Designing a minibinder against an RCK N-terminal domain-containing protein

The target is an RCK N-terminal domain-containing protein from Thermofilaceae.

Target sequence: MSVIKIVLWALDFTPNNHVQETLSKQVGDEVVFVGVGALTTAEEIISAMTDLKAEEVVTAIEDPCEMHKLLDRGVQPLVAIIEEVCRAEIREECKGYNPNTDVLVEREEGVVALRIREFARVIDIMFQLVDPQEKHVHEHEED

Starting binder sequence: MSEEELERRRKLYVRIKLKIESLKTKKEYPVEYIQEYSVFYVDEIYEMFVKDKKLDDEEAEALRKEIEKKLEKQQ

In silico complex, binder last:
């Protein structure tokens, strides 16, 4: 009997079978995605993981505070490594789209084909000092 | 603390990144495959992490030291 791993899918598009198989191969277990919408806060993600007994979550949290909260609570989320294959106004114009591997996502401006290459784990949040010259910080003051 | 040191701290800009590992190899994933957060002043980072997350003064100081330590290791 294979072990079934419940994974929250917290992105704004629906994964296909190829995406599910991709993660299953990486973790060595049969993965089942449960879509919960593009959750944006650590509290929402933790609540959904608890309610659905999910062991992992795929997220695209953009707020570094929320990512930090998630990590502090002991959750190291997964992120999808995504390639944009094509973008067009209608799906027939999206050259290179492969329905067996790619996810076609409808947007207000048309369609985009996404290819998920693999998943990776967020383990920490890092800080990098930016060179003041790159930010055009004041070099000196006359006053 | 001198006024110059306070001003220096306020002008430090920090880019926030995620440390991401491959599921199979456990090696760090290249930066170009991750989303970088915006560049912030250190004071803004305090507002993001300290007040919003209700960190006490000791936790906030630890975060500052962690940021400085990680920045020193960048080469």
């Amino acid at each position: 009997m294979s072990v079934i791993k419940i994974v929250l899918w917290a992105l704004d598009f629906t994964p296909n079978n190829h995406v599910q198989e991709t993660l299953s191969k990486q973790v060595g277990d049969e993965v089942v995605f449960v879509g919960v919408g593009a959750l944006t806060t650590a509290e929402e993600i933790i609540s959904a993981m608890t309610d659905l007994k999910a062991e992992e979550v795929v997220t695209a949290i953009e707020d570094p505070c929320e990512m930090h909260k998630l990590l502090d609570r002991g959750v190291q989320p997964l992120v999808a490594i995504i390639e944009e294959v094509c973008r067009a106004e209608i799906r027939e114009e999206c050259k290179g789209y492969n329905p067996n591997t790619d996810v076609l996502v409808e947007r207000e401006e048309g369609v985009v084909a996404l290819r998920i290459r693999e998943f990776a784990r967020v383990i920490d949040i890092m800080f990098q000092l930016v060179d003041p010259q790159e930010k055009h910080v004041h070099e000196h003051e006359e006053d | 603390m001198s006024e110059e040191e306070l001003e220096r701290r306020r002008k430090l800009y920090v880019r926030i990144k995620l440390k991401i590992e491959s599921l199979k190899t456990k090696k760090e994933y290249p930066v170009e495959y991750i989303q970088e957060y915006s560049v912030f002043y250190v004071d803004e980072i305090y507002e993001m992490f300290v007040k919003d997350k209700k960190l006490d003064d000791e936790e906030a100081e630890a975060l500052r030291k962690e940021i400085e330590k990680k920045l020193e290791k960048q080469q």

All structures and outcomes here are computed rather than measured, with each effect judged by comparing predicted interfaces.

The first design, K19V/Y33W, is predicted to leave binding about level with the starting binder, our initial reference. In the binder's first strand, V19 keeps the lysine's backbone hydrogen bonds to target I123 and D124 and rests against the same residues. In the second strand, W33 just grazes target P64, where Y33 had no steady contact. Binder Y29 loses its hydrogen bond to target E118. Neither swap is kept.

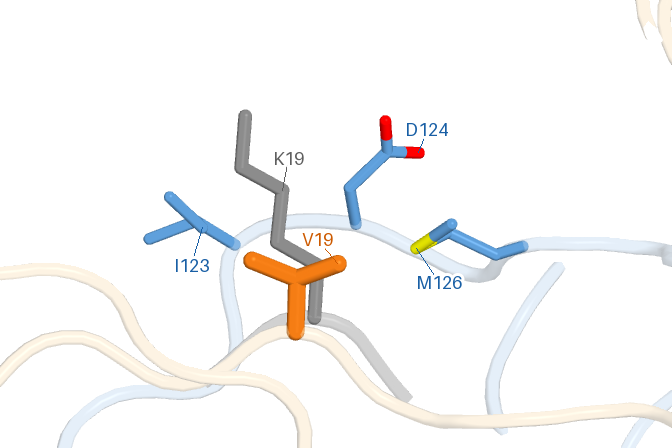
K19V beside target I123, D124 and M126, with the old side chain gray, the new one orange and target residues blue. Throughout, dashed lines are the polar contacts of just the one model drawn; a bond that most other predictions lack is treated as absent in the text.

K17R, also in the first strand, is expected to make little difference. The backbone hydrogen bond to target M126 remains, and arginine adds a hydrogen bond to target Q128, but binder I20 loses contact with target V122. Gain and loss may offset each other, and the reference stands.

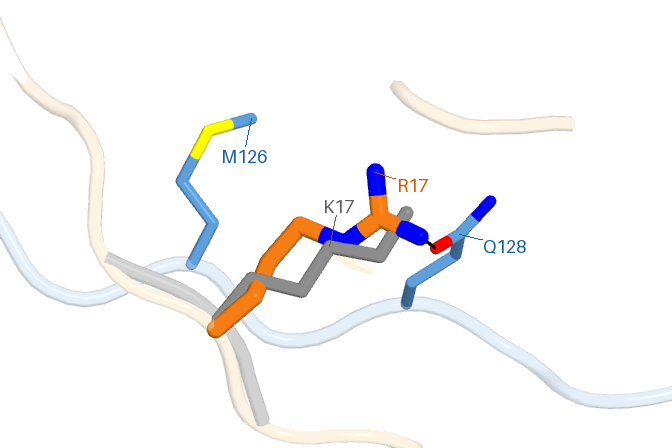
K17R with target M126 and Q128.

The pair L18H/L63K is predicted to diminish binding sharply. In the reference, first-strand L18 lies against target M67 and V122, while L63 in the third helix brushes target F127. The variant cannot be placed reliably, so its contacts are unknown. Polar side chains probably suit these hydrophobic neighbors poorly, though neither swap can be blamed alone. Both leucines stay.

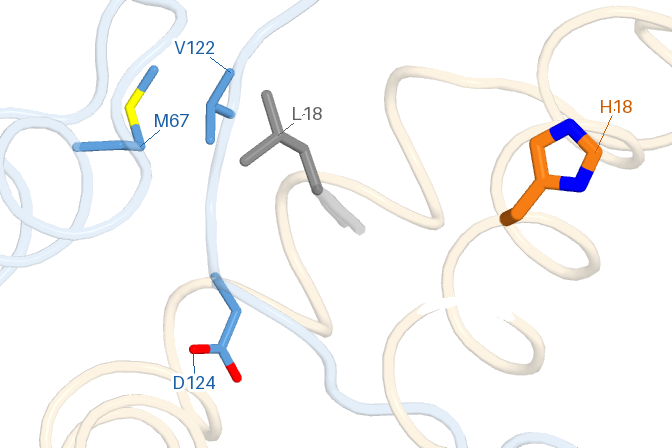
L18H laid onto the reference pose, with target M67, V122 and D124.

With I16M, predicted binding is essentially unchanged. This first-strand isoleucine touches target P64, I125 and F127, and methionine keeps P64 and F127. The patch seems to tolerate another hydrophobic shape, but the swap is not adopted.

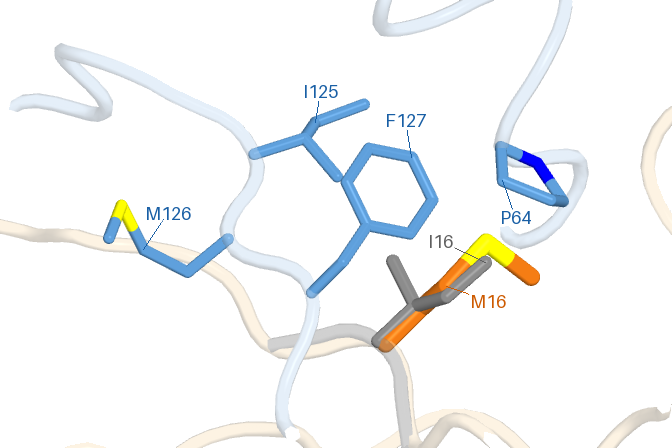
I16M among target P64, I125, M126 and F127.

K53N, in the second helix, is predicted to boost binding greatly. Neither residue touches the target steadily, so local contacts do not explain the result. The binder does shift: its L23 gains a backbone hydrogen bond to target F119, its I34 meets target K135, and its Y37 moves from target P64 to C65. The benefit may therefore be indirect. This design becomes the reference.

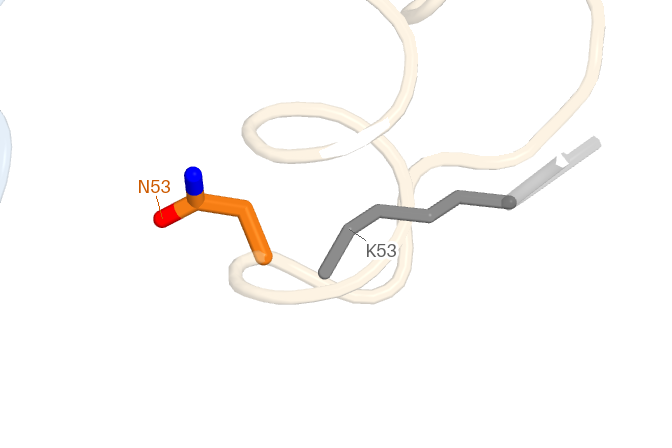
K53N, with the old binder laid onto the new pose.

E44R, in the same helix, is expected to hurt. Glutamate forms a salt bridge with target K69 while lying near the like-charged target E66. Arginine reverses this arrangement, bridging to target D63 and E66 but sitting near the positive K69. Binder D52 and N53 gain contacts, while first-strand K19 and I20 lose packing against target I123, A120 and V122. The new salt bridges apparently do not make up for the repulsion and lost packing, and E44 stays.

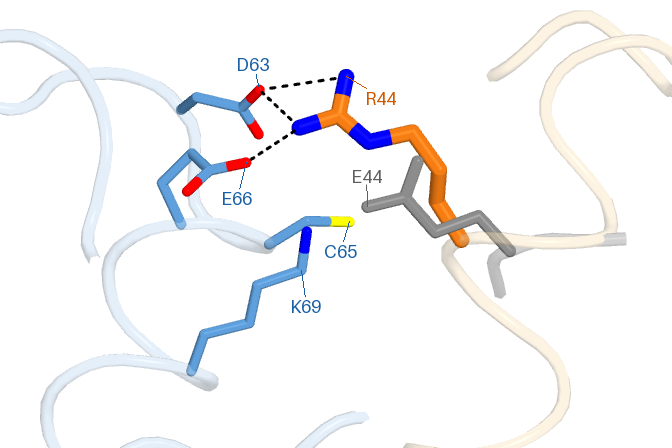
E44R with target D63, C65, E66 and K69.

The R15M design is expected to be a much weaker binder. Methionine preserves the first strand's backbone bond to target Q128 and its contact with target V130, but cannot make arginine's additional hydrogen bond to Q128. The pose also shifts, and despite gains at binder L18 and K70, binder I34, Y37 and E44 lose contacts. Both the missing bond and the shift may contribute. The swap is dropped.

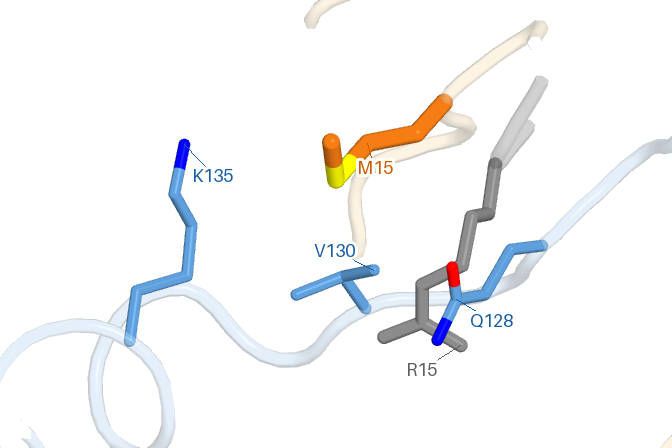
R15M with target Q128, V130 and K135.

Y37N, in the second strand, is predicted to diminish binding substantially. Tyrosine leans on target C65, whereas the smaller asparagine finds no steady partner. Binder E44 also loses its contact with C65 and its salt bridge to target K69, suggesting that the ring helps seat this whole region. Y37 is retained.

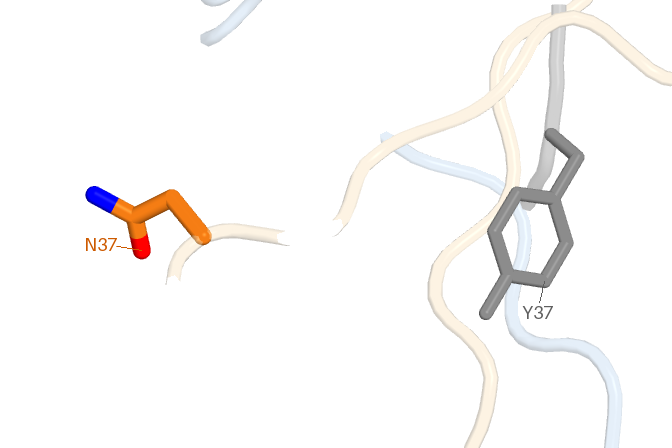
Y37N, with the old binder superimposed on the new pose.

R15Q is expected to hurt binding. Glutamine maintains the backbone bond to target Q128 but loses both the additional hydrogen bond and the contact with target V130. Binder I20 and I34 give up contacts too. Taken with the methionine result, this suggests that the site favors arginine's combination of reach and hydrogen-bond donors. The reference keeps R15.

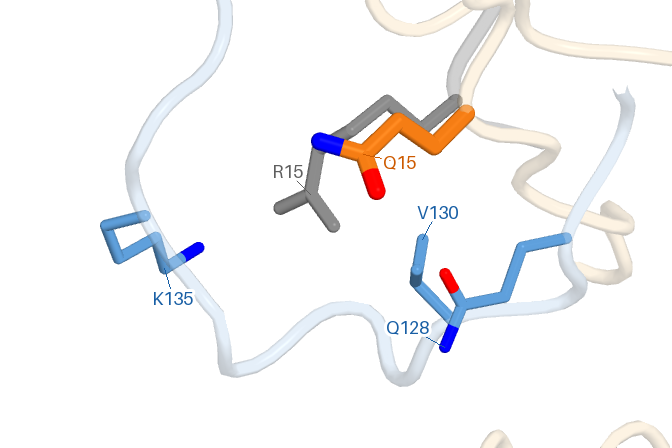
R15Q with target Q128, V130 and K135.

Further along the first strand, I20Q is expected to give a weaker binder. Isoleucine sits against target A120 and V122, and glutamine against target V79 and V122. These side chains are all nonpolar, so the amide probably sheds water without gaining a hydrogen bond in return. I20 remains.

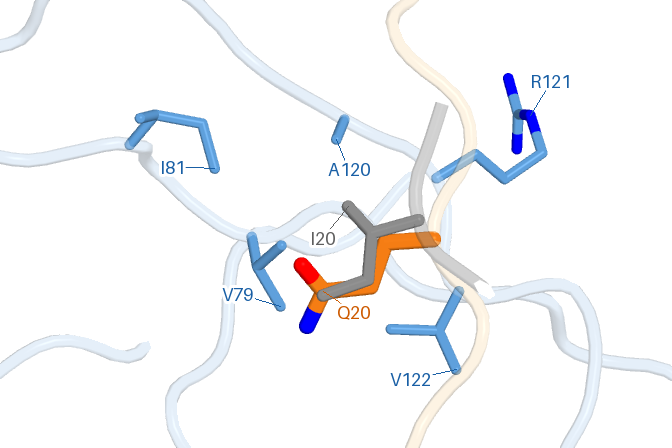
I20Q among target V79, I81, A120, R121 and V122.

L18Q is predicted to diminish binding severely. Leucine contacts target I125 in the current reference, and the variant has no dependable modelled position on the target. Here the swap at position 18 stands alone, strengthening the inference that this site needs a hydrophobic side chain. The design is set aside.

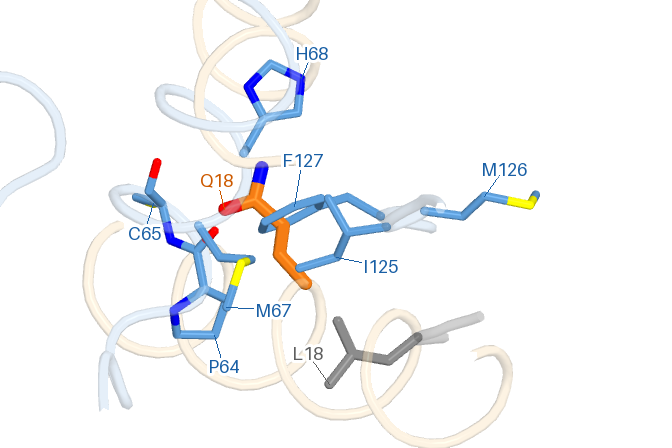
L18Q laid onto the reference pose, with target P64, C65, M67, H68, I125, M126 and F127.

The K17Q design is expected to be a weaker binder. Its backbone still bonds to target M126, but the lysine's packing against that residue disappears. So do the hydrogen bonds from binder S22 and L23 to target E118 and F119, and the contact between binder E44 and target C65. These distant losses may matter as much as the local one. K17 stays.

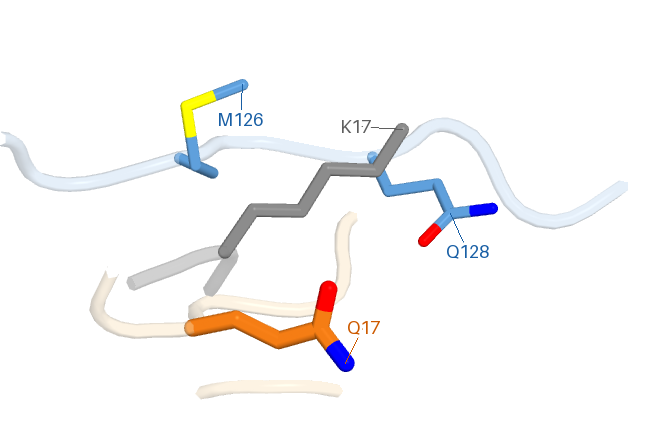
K17Q with target M126 and Q128.

F49I, in the second helix, is expected to help. Phenylalanine touches target F127, Q128 and L129, while isoleucine keeps only the hydrophobic F127 and L129. Nearby, binder M48 reaches target K69, and binder D52 meets target M126 and hydrogen-bonds to the F127 backbone, although binder I20 and L23 lose some packing. A smaller hydrophobic side chain may let the helix settle more snugly. This design is the new reference.

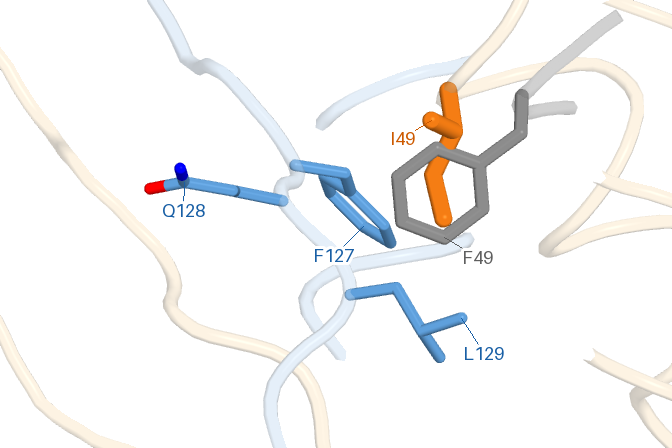
F49I with target F127, Q128 and L129.

K17T is predicted to have no appreciable effect. Threonine, a residue well suited to strands, retains the backbone bond to target M126, and binder I20 and E44 regain contact with target V122 and C65, respectively. A positive charge at position 17 thus seems dispensable in this background. The reference is unchanged.

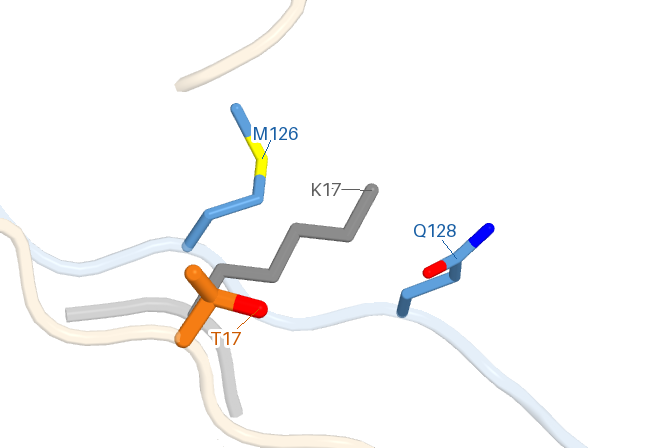
K17T with target M126 and Q128.

The reversal N53K is expected to neither help nor hurt. Asparagine lightly touches target M126 and F127, lysine has no lasting contact, and binder D52 parts from M126. The contacts do not explain why a swap that mattered so much earlier can now be undone, though I49 may support the pose by itself. N53 is carried forward.

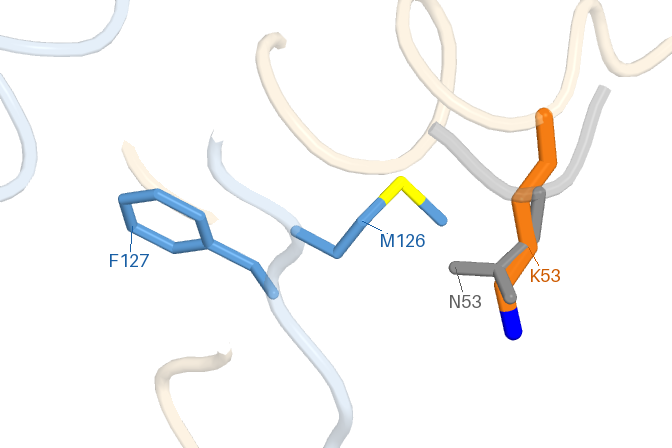
N53K with target M126 and F127.

Together, S22N/E66R are predicted to boost binding. At the end of the first strand, N22 only skims target E118, to which serine made a hydrogen bond. In the third helix, R66 rests on target L129 as glutamate did. Binder K17, L23 and E28 gain packing against target M126, R121 and I123, respectively, while binder R15 loses its additional bond to target Q128 and L23 its backbone bond to target F119. The added packing may outweigh the lost bonds, but neither swap can be credited alone. Both are kept.

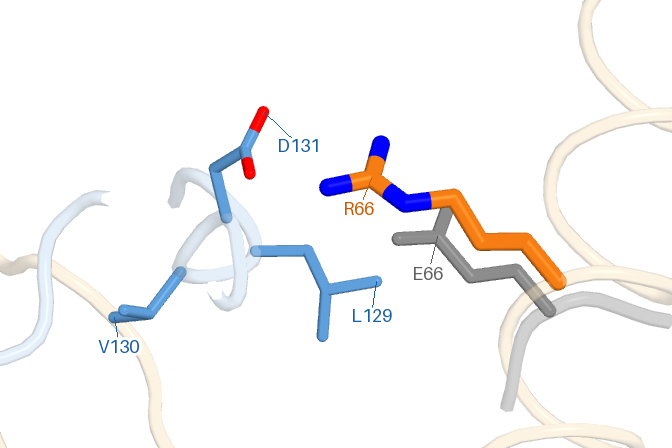
E66R with target L129, V130 and D131.

The best design overall carries S22N/F49I/K53N/E66R and is expected to be a much stronger binder than the starting sequence.

Final binder sequence: MSEEELERRRKLYVRIKLKIENLKTKKEYPVEYIQEYSVFYVDEIYEMIVKDNKLDDEEAEALRKRIEKKLEKQQ

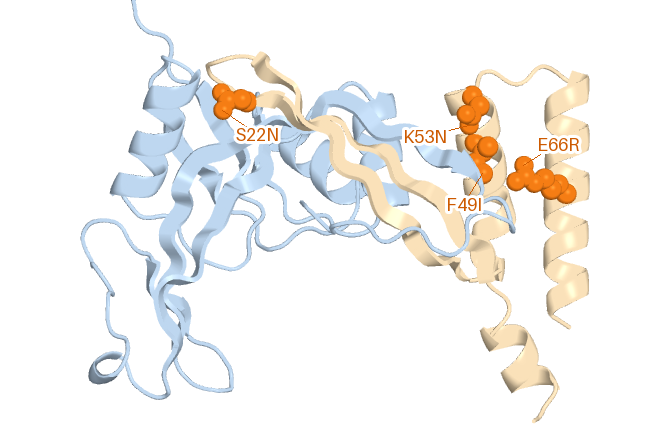
The final complex, with the target pale blue, the binder pale orange and side chains that differ from the start as orange spheres.

Against this target, the predictions favor a binder whose first strand pairs, through the backbones of residues 13, 15, 17, 19 and 21, with the target stretch from R121 to V130. Along that strand they favor arginine at 15 and hydrophobic side chains at 16, 18 and 20, although I20 has no steady contact in the final model. Position 17 tolerates lysine, arginine or threonine in the backgrounds tried, but fares worse with glutamine.

Beside the strand, the models favor tyrosine at binder position 37, against target P64 and C65, and glutamate at 44, opposite target K69. Isoleucine is preferred to phenylalanine at binder position 49, facing target F127 and L129, with binder M48 and D52 extending the helix's contact. Binder N53 bonds to the target F127 backbone in the final model, though its value depends on context, and binder N22 and R66 are supported only as a pair. The predictions argue against polar residues at binder positions 18 and 20, methionine or glutamine at 15, a small amide in place of the ring at 37, and a reversed charge at 44.